The starting design is an antibody Fv modelled against a phage gp6-like head-tail connector protein from Bacillales. It sits across a largely helical face of the target. CDR-H1 and CDR-H3 meet an acidic helix, CDR-H2 lies against a more hydrophobic one, and the light chain reaches an adjoining loop and the target's N-terminal region.

Target sequence: MNSDIITDELLEEFKDRMKISHSAEDESLKKLLFESYEELQDMCGEFSLETSVTGKGLVMERSRYVYNDATEFFEANFKTALMRLGFKNYLATRGISDGGEEV

Starting design: VH: EVQLVESGGGLVQPGGSLRLSCAASGYKISYRTMNWVRQAPGKGLEWVGRIYILIGFAQYSGKFKGRFTISADTSKNTAYLQMNSLRAEDTAVYYCARLGYSSSVKFDVWGQGTLVTVSS VL: DIQMTQSPSSLSASVGDRVTITCRSSQSLSFEGNLNYLEWYQQKPGKAPKLLIYKANNLASGVPSRFSGSGSGTDFTLTISSLQPEDFATYYCFQRKSSPRTFGQGTKVEIK

Here is the predicted structure of the unmutated complex.
């Protein structure tokens, strides 16, 4: 697991949302958050957990759905938010050019 | 098992058009991105573009400027590469691919490739 | 566009050798400190490429532990600690930090 991506601050924010007060699951929760981040980047394109409020929120929401054994409902329930994130990430990549051709 | 299968390659004259298909099985493409990558004979890999299927928008390498269009039909679980104004330099094996690493597919998925030959 | 330059273009090595391949990008691939959007792919003749390393130093599932990735920013290395006969292939680096996504030109590894 790449621990630099999922910070202790993010883990604690997620645990607060989930009402988890112990540390017994911390490693598996970090792994879950990381897997959600990877899945959302596959769906919506690359984004920063540090700067994308929407992306971070969706990582935690997907993780909550997976944790509660409700994974199959996440995509449908968050379709509008996923579309927004995808569009935002798409637009961000159009601004990254090395002076070459339009992207 | 997740699989991608390309089809639609063949021989075409310069200036012609061809549509390639990428049929997916084992997952729904509707909430995912899909990439096209090509490889000219004896040459390296070249990224052609990708589509964000959920939002219906695509990005392309500038090399293909208005000549290539990537699309998808989620009811058929299939992505497409429409190639117009083909040139000899477009001769290549074309792959569709779900690139990167994701928790639902523990590694990348590539099709077998389909050969496009642009020749007089 | 981010240009990706691999070195060497080809090499010959014996089974058991330690092999290193470098990749240099024209712009930093760093994101949030340690996160680098750099991947390594292996391709055998007549086959589709296969992911070996993602985010510069993470081994993909099912890839032997003799493969490793290192580096950050603009300079990256793929290492095969003890070359095996099945490692005979062409290796590509690939950046996905910015559009368009770009591959290195490839490094062909041949057995002596």
């Amino acid at each position: 697991m790449n621990s630099d991506i999922i910070t202790d601050e993010l883990l604690e924010e997620f645990k607060d949302r989930m009402k988890i007060s112990h540390s017994a699951e911390d490693e598996s929760l970090k792994k879950l958050l990381f897997e959600s981040y990877e899945e959302l980047q596959d769906m919506c394109g690359e984004f920063s957990l540090e700067t994308s409020v929407t992306g971070k929120g969706l990582v935690m929401e997907r993780s909550r759905y997976v944790y509660n054994d409700a994974t199959e409902f996440f995509e449908a329930n968050f379709k509008t938010a996923l579309m927004r994130l995808g569009f935002k990430n798409y637009l961000a990549t159009r601004g990254i050019s090395d002076g070459g051709e339009e992207v | 098992e997740v699989q991608l299968v390309e089809s639609g390659g063949g021989l075409v004259q310069p200036g012609g058009s061809l549509r390639l298909s990428c049929a997916a099985s084992g997952y729904k493409i509707s909430y995912r991105t899909m990439n096209w990558v090509r490889q000219a004979p004896g040459k390296g890999l070249e990224w052609v573009g990708r589509i964000y299927i959920l939002i219906g928008f695509a990005q392309y390498s500038g090399k293909f400027k208005g000549r290539f269009t990537i699309s998808a039909d989620t009811s058929k679980n299939t992505a497409y590469l429409q190639m117009n104004s083909l040139r000899a330099e477009d001769t290549a094996v074309y792959y569709c691919a779900r690139l990167g690493y994701s928790s639902s597919v523990k590694f990348d998925v590539w099709g077998q490739g389909t050969l496009v030959t642009v020749s007089s | 566009d981010i240009q990706m330059t691999q070195s060497p273009s080809s090499l010959s090595a014996s089974v058991g050798d330690r092999v290193t391949i470098t990749c240099r990008s024209s712009q930093s691939l760093s994101f949030e400190g340690n996160l680098n959007y750099l991947e390594w792919y292996q391709q055998k003749p007549g086959k589709a490429p296969k992911l070996l390393i993602y985010k510069a130093n993470n081994l993909a599932s099912g890839v032997p532990s003799r493969f490793s990735g290192s580096g950050s920013g603009t300079d990256f290395t793929l290492t095969i600690s003890s070359l095996q006969p099945e490692d005979f292939a062409t290796y590509y680096c690939f950046q996905r930090k910015s559009s368009p996504r770009t591959f290195g030109q490839g490094t062909k590894v041949e057995i002596k």

Numbering runs sequentially along each chain, not by an antibody scheme. The structures and all effects on binding are predictions, presumably reasonable guesses but never measured.

## Variant 1

The heavy-chain replacements Tyr31Ser, Arg32Lys, Phe57Gly and Val105Leu together score below the starting design. Originally Tyr31 rests on target Glu75 and Lys79, Arg32 forms salt bridges to target Glu39, Asp42 and Glu75, and Phe57 covers target Phe87 and Tyr90, while Val105 is peripheral. The variant cannot be placed reliably, but removing two interface rings plausibly costs packing.

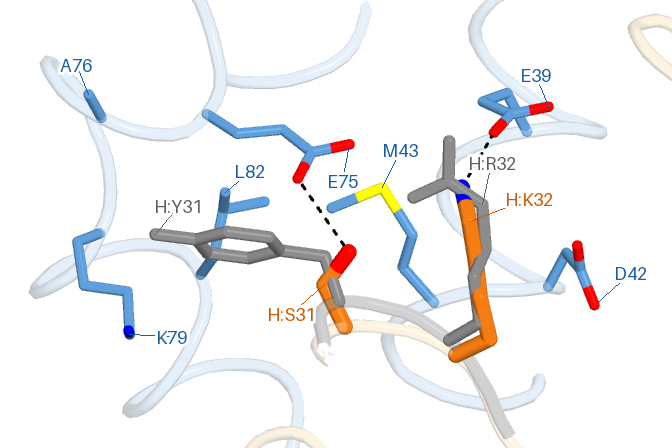
Heavy-chain Arg32Lys and Tyr31Ser near target Glu39, Asp42, Glu75 and Lys79, with old side chains gray, new ones orange and target residues blue. These views use one predicted model apiece and draw its polar contacts as dashes; a bond that most other predictions lack is treated as absent in the text.

## Variant 2

Heavy-chain Leu99Lys with light-chain Tyr37Lys also scores below the start. The leucine only grazes target Asp42, whereas the tyrosine hydrogen-bonds to target Tyr37 and Gln41 and leans on Glu46. The new contacts are uncertain, but adding positive charge near this acidic surface is apparently not enough.

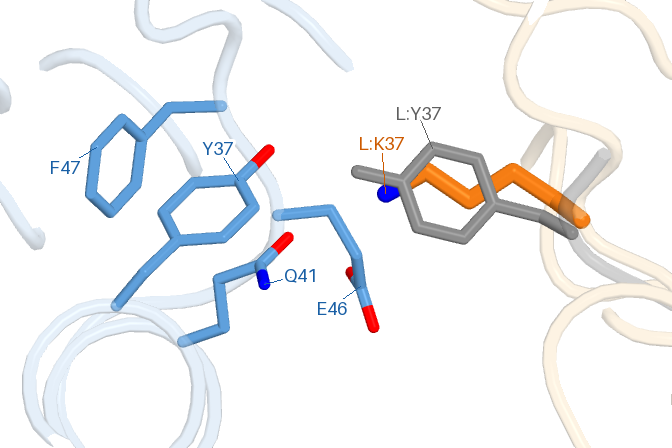
Light-chain Tyr37Lys, laid onto the earlier pose, beside target Tyr37, Gln41, Glu46 and Phe47.

## Variant 3

With heavy-chain Arg50Gln and Tyr101Asn, the design scores below the start. Arg50 pairs with target Glu46, and Tyr101 lies against target Glu38. No dependable pose emerges, though neutral glutamine cannot keep a salt bridge and asparagine offers less packing surface than a ring.

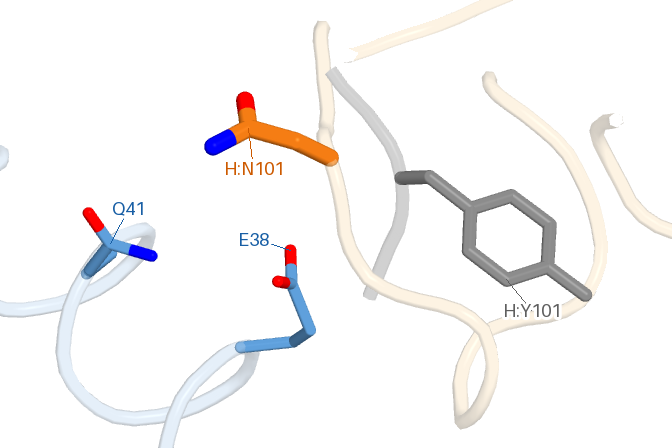
Heavy-chain Tyr101Asn beside target Glu38 and Gln41.

## Variant 4

Combining heavy-chain Tyr31Asn and light-chain Asn34Tyr gives a variant that scores far below the start. One replacement removes the ring lying on target Glu75 and Lys79; the other puts a bulky ring where asparagine hydrogen-bonds to target Asp4. Either could be responsible, and the new placement is too uncertain to tell.

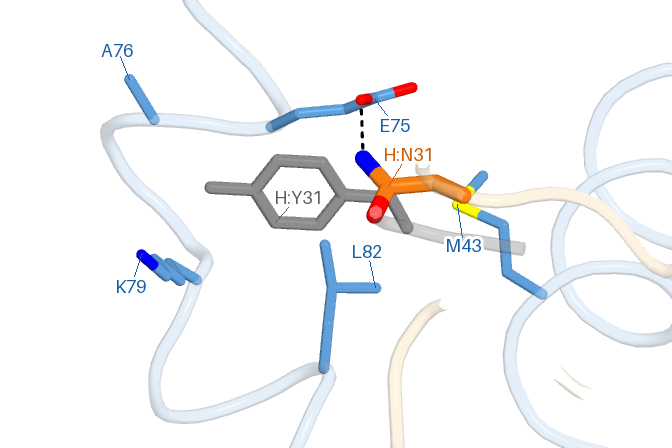
Heavy-chain Tyr31Asn among target Met43, Glu75, Lys79 and Leu82.

## Variant 5

Heavy-chain Arg32Lys and Ser102Arg score below the start. Arg32 engages three target carboxylates, and Ser102 hydrogen-bonds to one of them, Glu39. Lysine keeps the charge but lacks arginine's broad guanidinium group, and a long side chain at 102 might crowd the site. Without a trustworthy pose, both explanations are conjecture.

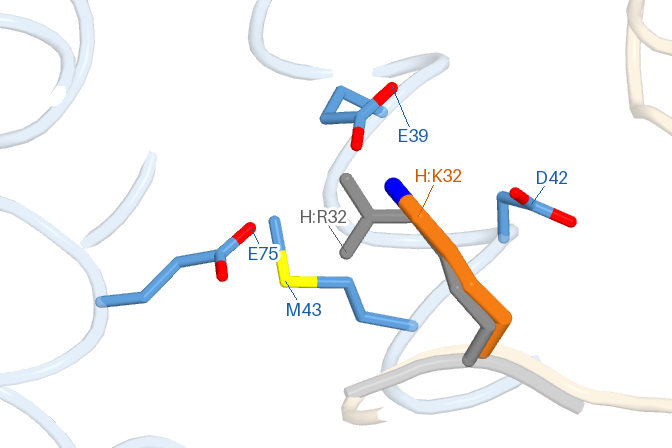
Heavy-chain Arg32Lys with target Glu39, Asp42, Met43 and Glu75.

## Variant 6

Here heavy-chain Arg50Tyr and Ser103Asn accompany light-chain Ser98Thr and Ser99Ile, and the result scores below the start. Heavy-chain Ser103 bonds to target Glu39 through its backbone, and neither light-chain serine has a consistent partner. The variant's position is unresolved, but as in variant 3, losing the heavy-chain Arg50 bridge to target Glu46 is a reasonable suspect.

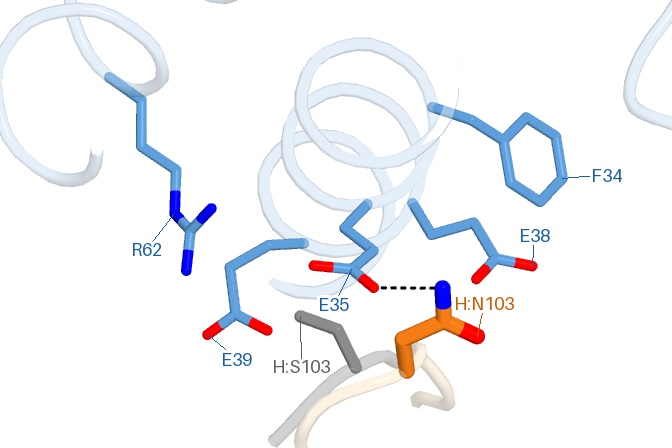
Heavy-chain Ser103Asn near target Glu35, Glu38, Glu39 and Arg62.

## Variant 7

Heavy-chain Phe57Leu and Tyr101Arg, with light-chain Asn34Thr and Lys55Ser, score above the start, making this the current lead. Heavy-chain Leu57 keeps the packing against target Phe87 and Tyr90, while Arg101 turns a packing contact with target Glu38 into a salt bridge. Light-chain Thr34 gives up the hydrogen bond to target Asp4, and Ser55 loses only marginal contacts. The new charge pair may help, but its share cannot be separated.

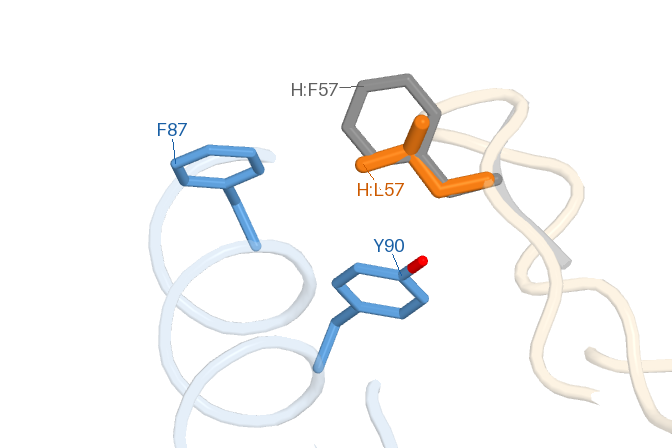
Heavy-chain Phe57Leu against target Phe87 and Tyr90.

## Variant 8

Adding heavy-chain Tyr52Phe and Ile55Phe scores above the current lead, and both are kept. Phe52 stays on target Cys44, Gly45 and Tyr90 but leaves Gly86. Position 55 moves from target Met83 and Phe87 to Gly86 and Tyr90. Aromatic packing around that tyrosine may outweigh two lost contacts, heavy-chain Arg32 with target Met43 and heavy-chain Leu54 with target Lys79.

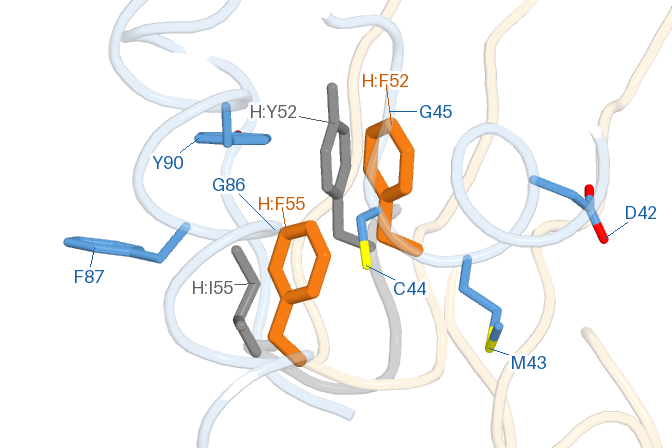
Heavy-chain Tyr52Phe and Ile55Phe near target Cys44, Gly45, Gly86 and Tyr90.

## Variant 9

Heavy-chain Val105Leu with light-chain Gly33Lys scores about level with the current lead and is not carried forward. Neither position engages the target consistently before or after, which fits the outcome.

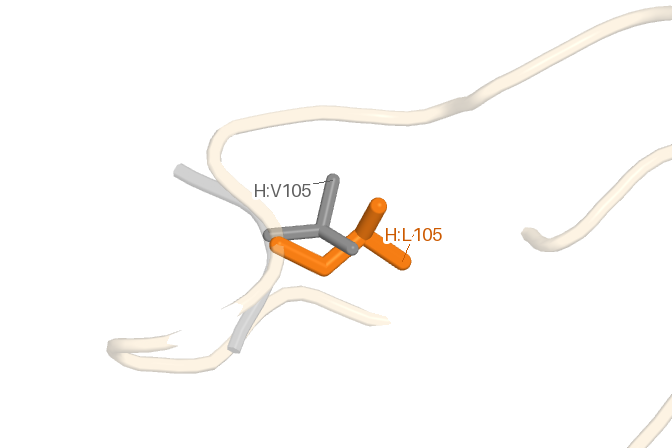
Heavy-chain Val105Leu, with no target residue close enough to draw.

## Variant 10

The heavy-chain pair Ala58Leu and Ser104Val scores far below the current lead. Ala58 hydrogen-bonds through its backbone to target Tyr90, and Ser104 just brushes target Glu39. Larger nonpolar side chains might disturb these loops, but there is no reliable pose, and such modest contacts hardly explain so large a drop.

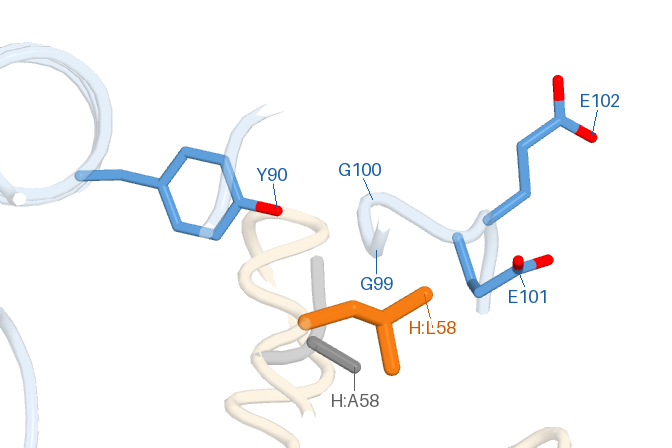
Heavy-chain Ala58Leu, laid onto the earlier pose, near target Tyr90 and Gly99 through Glu102.

## Variant 11

Heavy-chain Gly56Asn, Leu99Glu and Ser103Thr, plus light-chain Phe31Leu, score far below the current lead. In the lead, heavy-chain Gly56 has no regular partner, Leu99 skims target Asp42 and Ser103 hydrogen-bonds to target Arg62; light-chain Phe31 rests on target Ser48. The new arrangement is uncertain. Repulsion between the introduced glutamate and the acidic helix is one possibility among several.

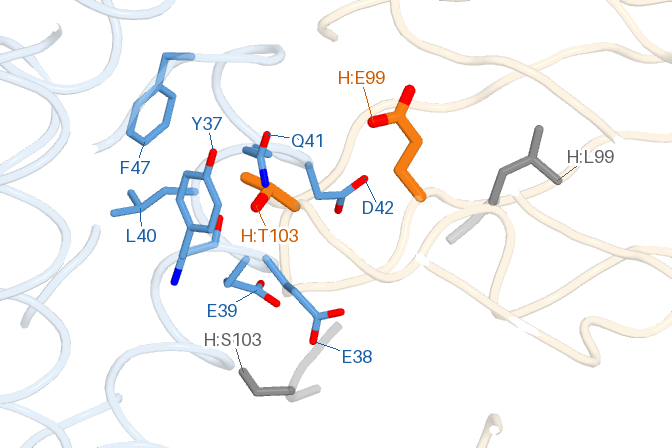
Heavy-chain Ser103Thr and Leu99Glu, laid onto the earlier pose, beside target Glu38, Glu39, Gln41 and Asp42.

## Variant 12

A variant carrying heavy-chain Ile53Thr, Leu54Phe and Arg101Lys and light-chain Ser99Gly scores far below the current lead. Heavy-chain Phe54 adds target Met43 and Lys79 to leucine's contacts with Leu82 and Met83; the other replaced positions touch little. The pose shifts, however, and heavy-chain Tyr31, Arg32 and Gln59 lose target Lys79, Glu75 and Thr93, respectively. The larger ring may gain local packing at its neighbours' expense.

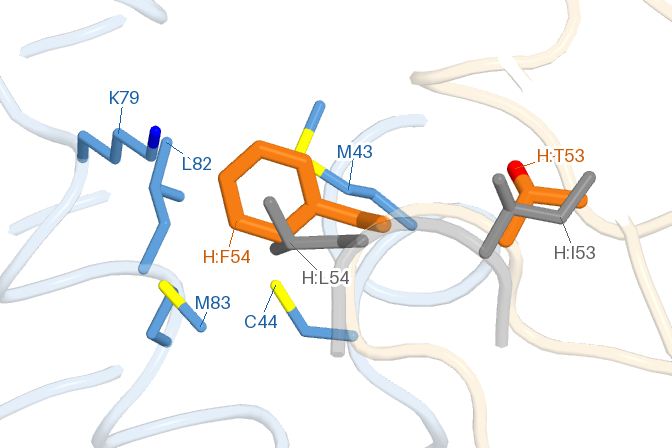
Heavy-chain Leu54Phe and Ile53Thr near target Met43, Lys79, Leu82 and Met83.

## Variant 13

With heavy-chain Phe55Leu and light-chain Tyr37Phe, the design scores far below the current lead. Heavy-chain Leu55 keeps target Gly86 but trades Tyr90 for Met83, resembling the original isoleucine, and the two contacts lost elsewhere in variant 8 return. Light-chain Phe37 still lies on target Glu46 but has no hydroxyl for hydrogen bonding. This is consistent with a preference for a ring at heavy-chain 55, although the missing hydroxyl could matter too.

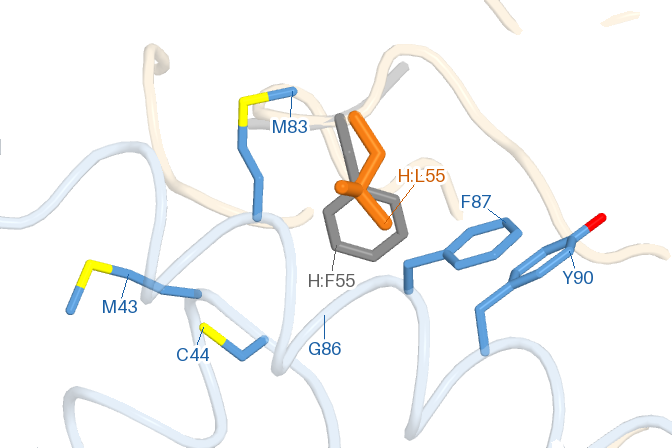
Heavy-chain Phe55Leu beside target Met83, Gly86, Phe87 and Tyr90.

## Variant 14

Heavy-chain Thr33Ser and light-chain Glu32Ser score above the current lead and are carried forward. Heavy-chain Ser33 keeps both hydrogen bonds to target Asp42 and adds another to its backbone. Light-chain Ser32 removes a negative charge close to target Glu50. Elsewhere, heavy-chain Ser103 gains packing with target Glu35, and light-chain Tyr37 regains its bond to target Tyr37. Reduced repulsion and fuller hydrogen bonding could both contribute.

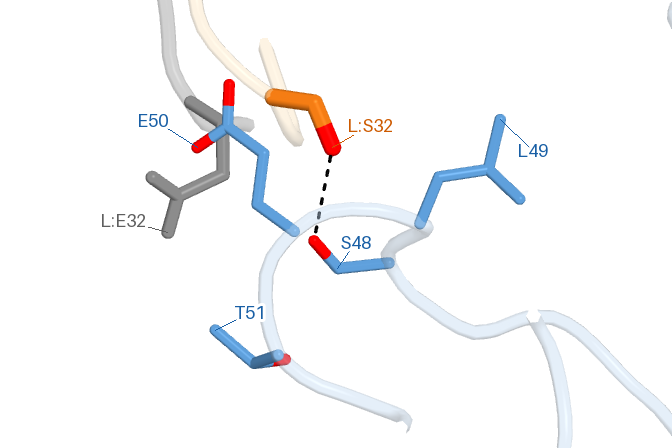
Light-chain Glu32Ser beside target Ser48, Leu49, Glu50 and Thr51.

## Variant 15

Together, heavy-chain Tyr31Phe and Leu54Phe score far below the current lead. Phe31 retains target Met43 and Glu75 but loses Lys79 and Leu82, while Phe54 picks up target Lys79. Heavy-chain Phe55, Arg98 and Ser103 also lose target Tyr90, Asp42 and Arg62, respectively. Both variants containing Phe54 thus shed contacts elsewhere, suggesting the ring is too large, though it is never tested alone.

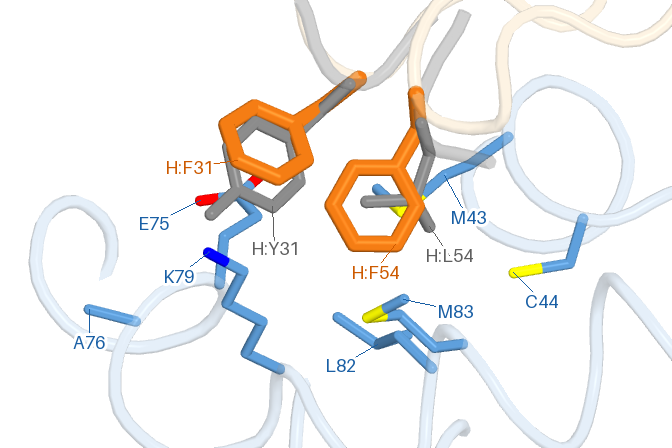
Heavy-chain Tyr31Phe and Leu54Phe among target Met43, Glu75, Lys79, Leu82 and Met83.

## Variant 16

Pairing heavy-chain Ser103Tyr with light-chain Arg96Gln scores far below the current lead. The serine fits against target Glu35 and bonds to Arg62, and the arginine bridges to target Glu38. No convincing pose is found; crowding by the tyrosine and loss of the charge pair are both plausible causes.

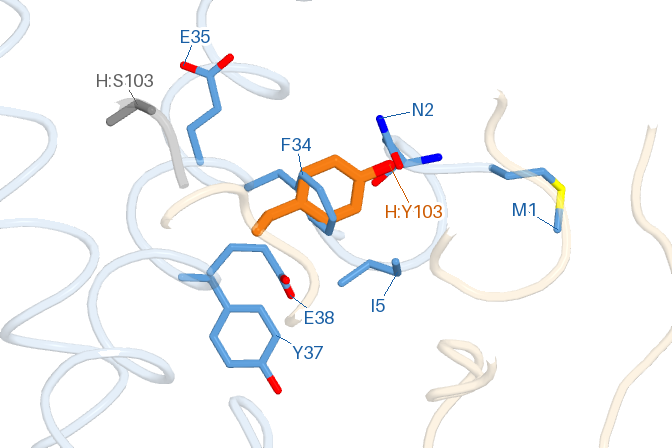
Heavy-chain Ser103Tyr, laid onto the earlier pose, near target Phe34, Glu35, Tyr37 and Glu38.

## Variant 17

Heavy-chain Arg101Tyr, a reversion, together with heavy-chain Val105Leu scores above the current lead, and both are kept. By now Arg101 only grazes target Glu38, as does the tyrosine replacing it, and position 105 has no stable contact either way. Heavy-chain Tyr31 loses target Leu82, Ser33 its backbone-to-backbone bond with target Asp42, and Ser103 its bond to target Arg62. The contacts do not explain this gain.

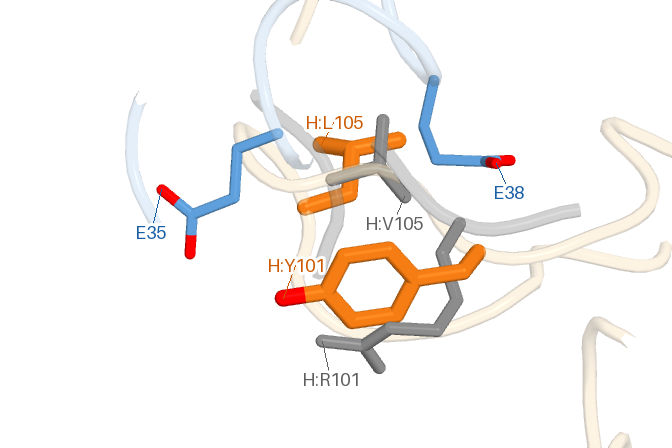
Heavy-chain Arg101Tyr and Val105Leu with target Glu35 and Glu38.

## Variant 18

With heavy-chain Arg32Phe and Ala58Thr, the variant scores far below the current lead. Arg32 bridges to target Glu75, which phenylalanine cannot do. Ala58 bonds to target Tyr90 through its backbone, which threonine could in principle preserve. The lost charge is the simpler explanation, but the pose is uncertain, and the other variant that enlarges position 58 also fares badly.

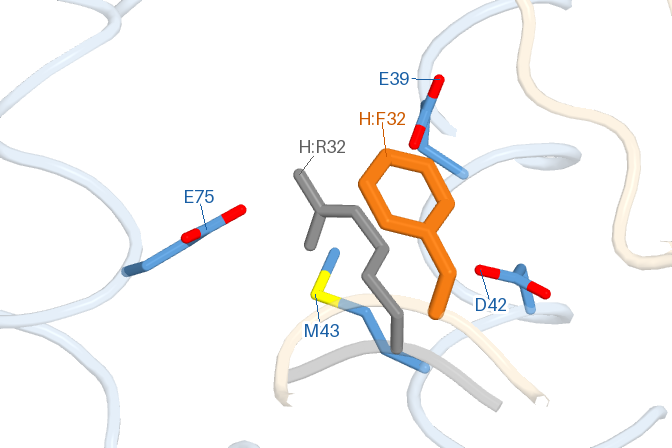
Heavy-chain Arg32Phe, laid onto the earlier pose, near target Glu39, Asp42, Met43 and Glu75.

## What the predictions favor

The best design is variant 17, which scores far above the start and has a confidently predicted interface. It carries heavy-chain Thr33Ser, Tyr52Phe, Ile55Phe, Phe57Leu and Val105Leu, and light-chain Glu32Ser, Asn34Thr and Lys55Ser.

Final design: VH: EVQLVESGGGLVQPGGSLRLSCAASGYKISYRSMNWVRQAPGKGLEWVGRIFILFGLAQYSGKFKGRFTISADTSKNTAYLQMNSLRAEDTAVYYCARLGYSSSLKFDVWGQGTLVTVSS VL: DIQMTQSPSSLSASVGDRVTITCRSSQSLSFSGTLNYLEWYQQKPGKAPKLLIYSANNLASGVPSRFSGSGSGTDFTLTISSLQPEDFATYYCFQRKSSPRTFGQGTKVEIK

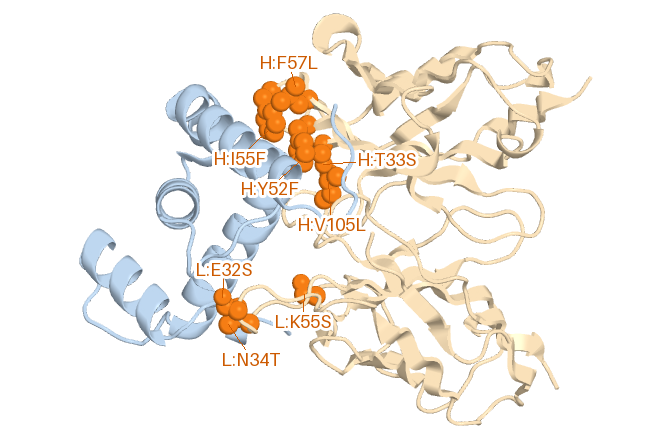
The whole final complex, with the target pale blue, the binder pale orange and side chains that differ from the start as orange spheres.

Because replacements always come in groups, preferences at single positions are inferences. Against the acidic surface, the predictions favor well-placed arginines: heavy-chain Arg32 on target Glu75, heavy-chain Arg98 on target Asp42, and heavy-chain Arg50 with light-chain Arg96 and Arg101 around target Glu46. Small polar residues fit between them, with heavy-chain Ser33 bonding to target Asp42 and heavy-chain Ser102 and Ser104 to target Glu39.

Along the target helix from Leu82 to Tyr90, they favor hydrophobic side chains of matched size: phenylalanine at heavy-chain 52 and 55, and leucine at 54 and 57. Tyrosine appears to suit heavy-chain 31 and light-chain 37, where nonpolar and polar surfaces meet.

The predictions argue against removing those arginines or tyrosines, adding bulk at heavy-chain 54, 58 or 103, and placing acidic side chains near target Asp42 or Glu50.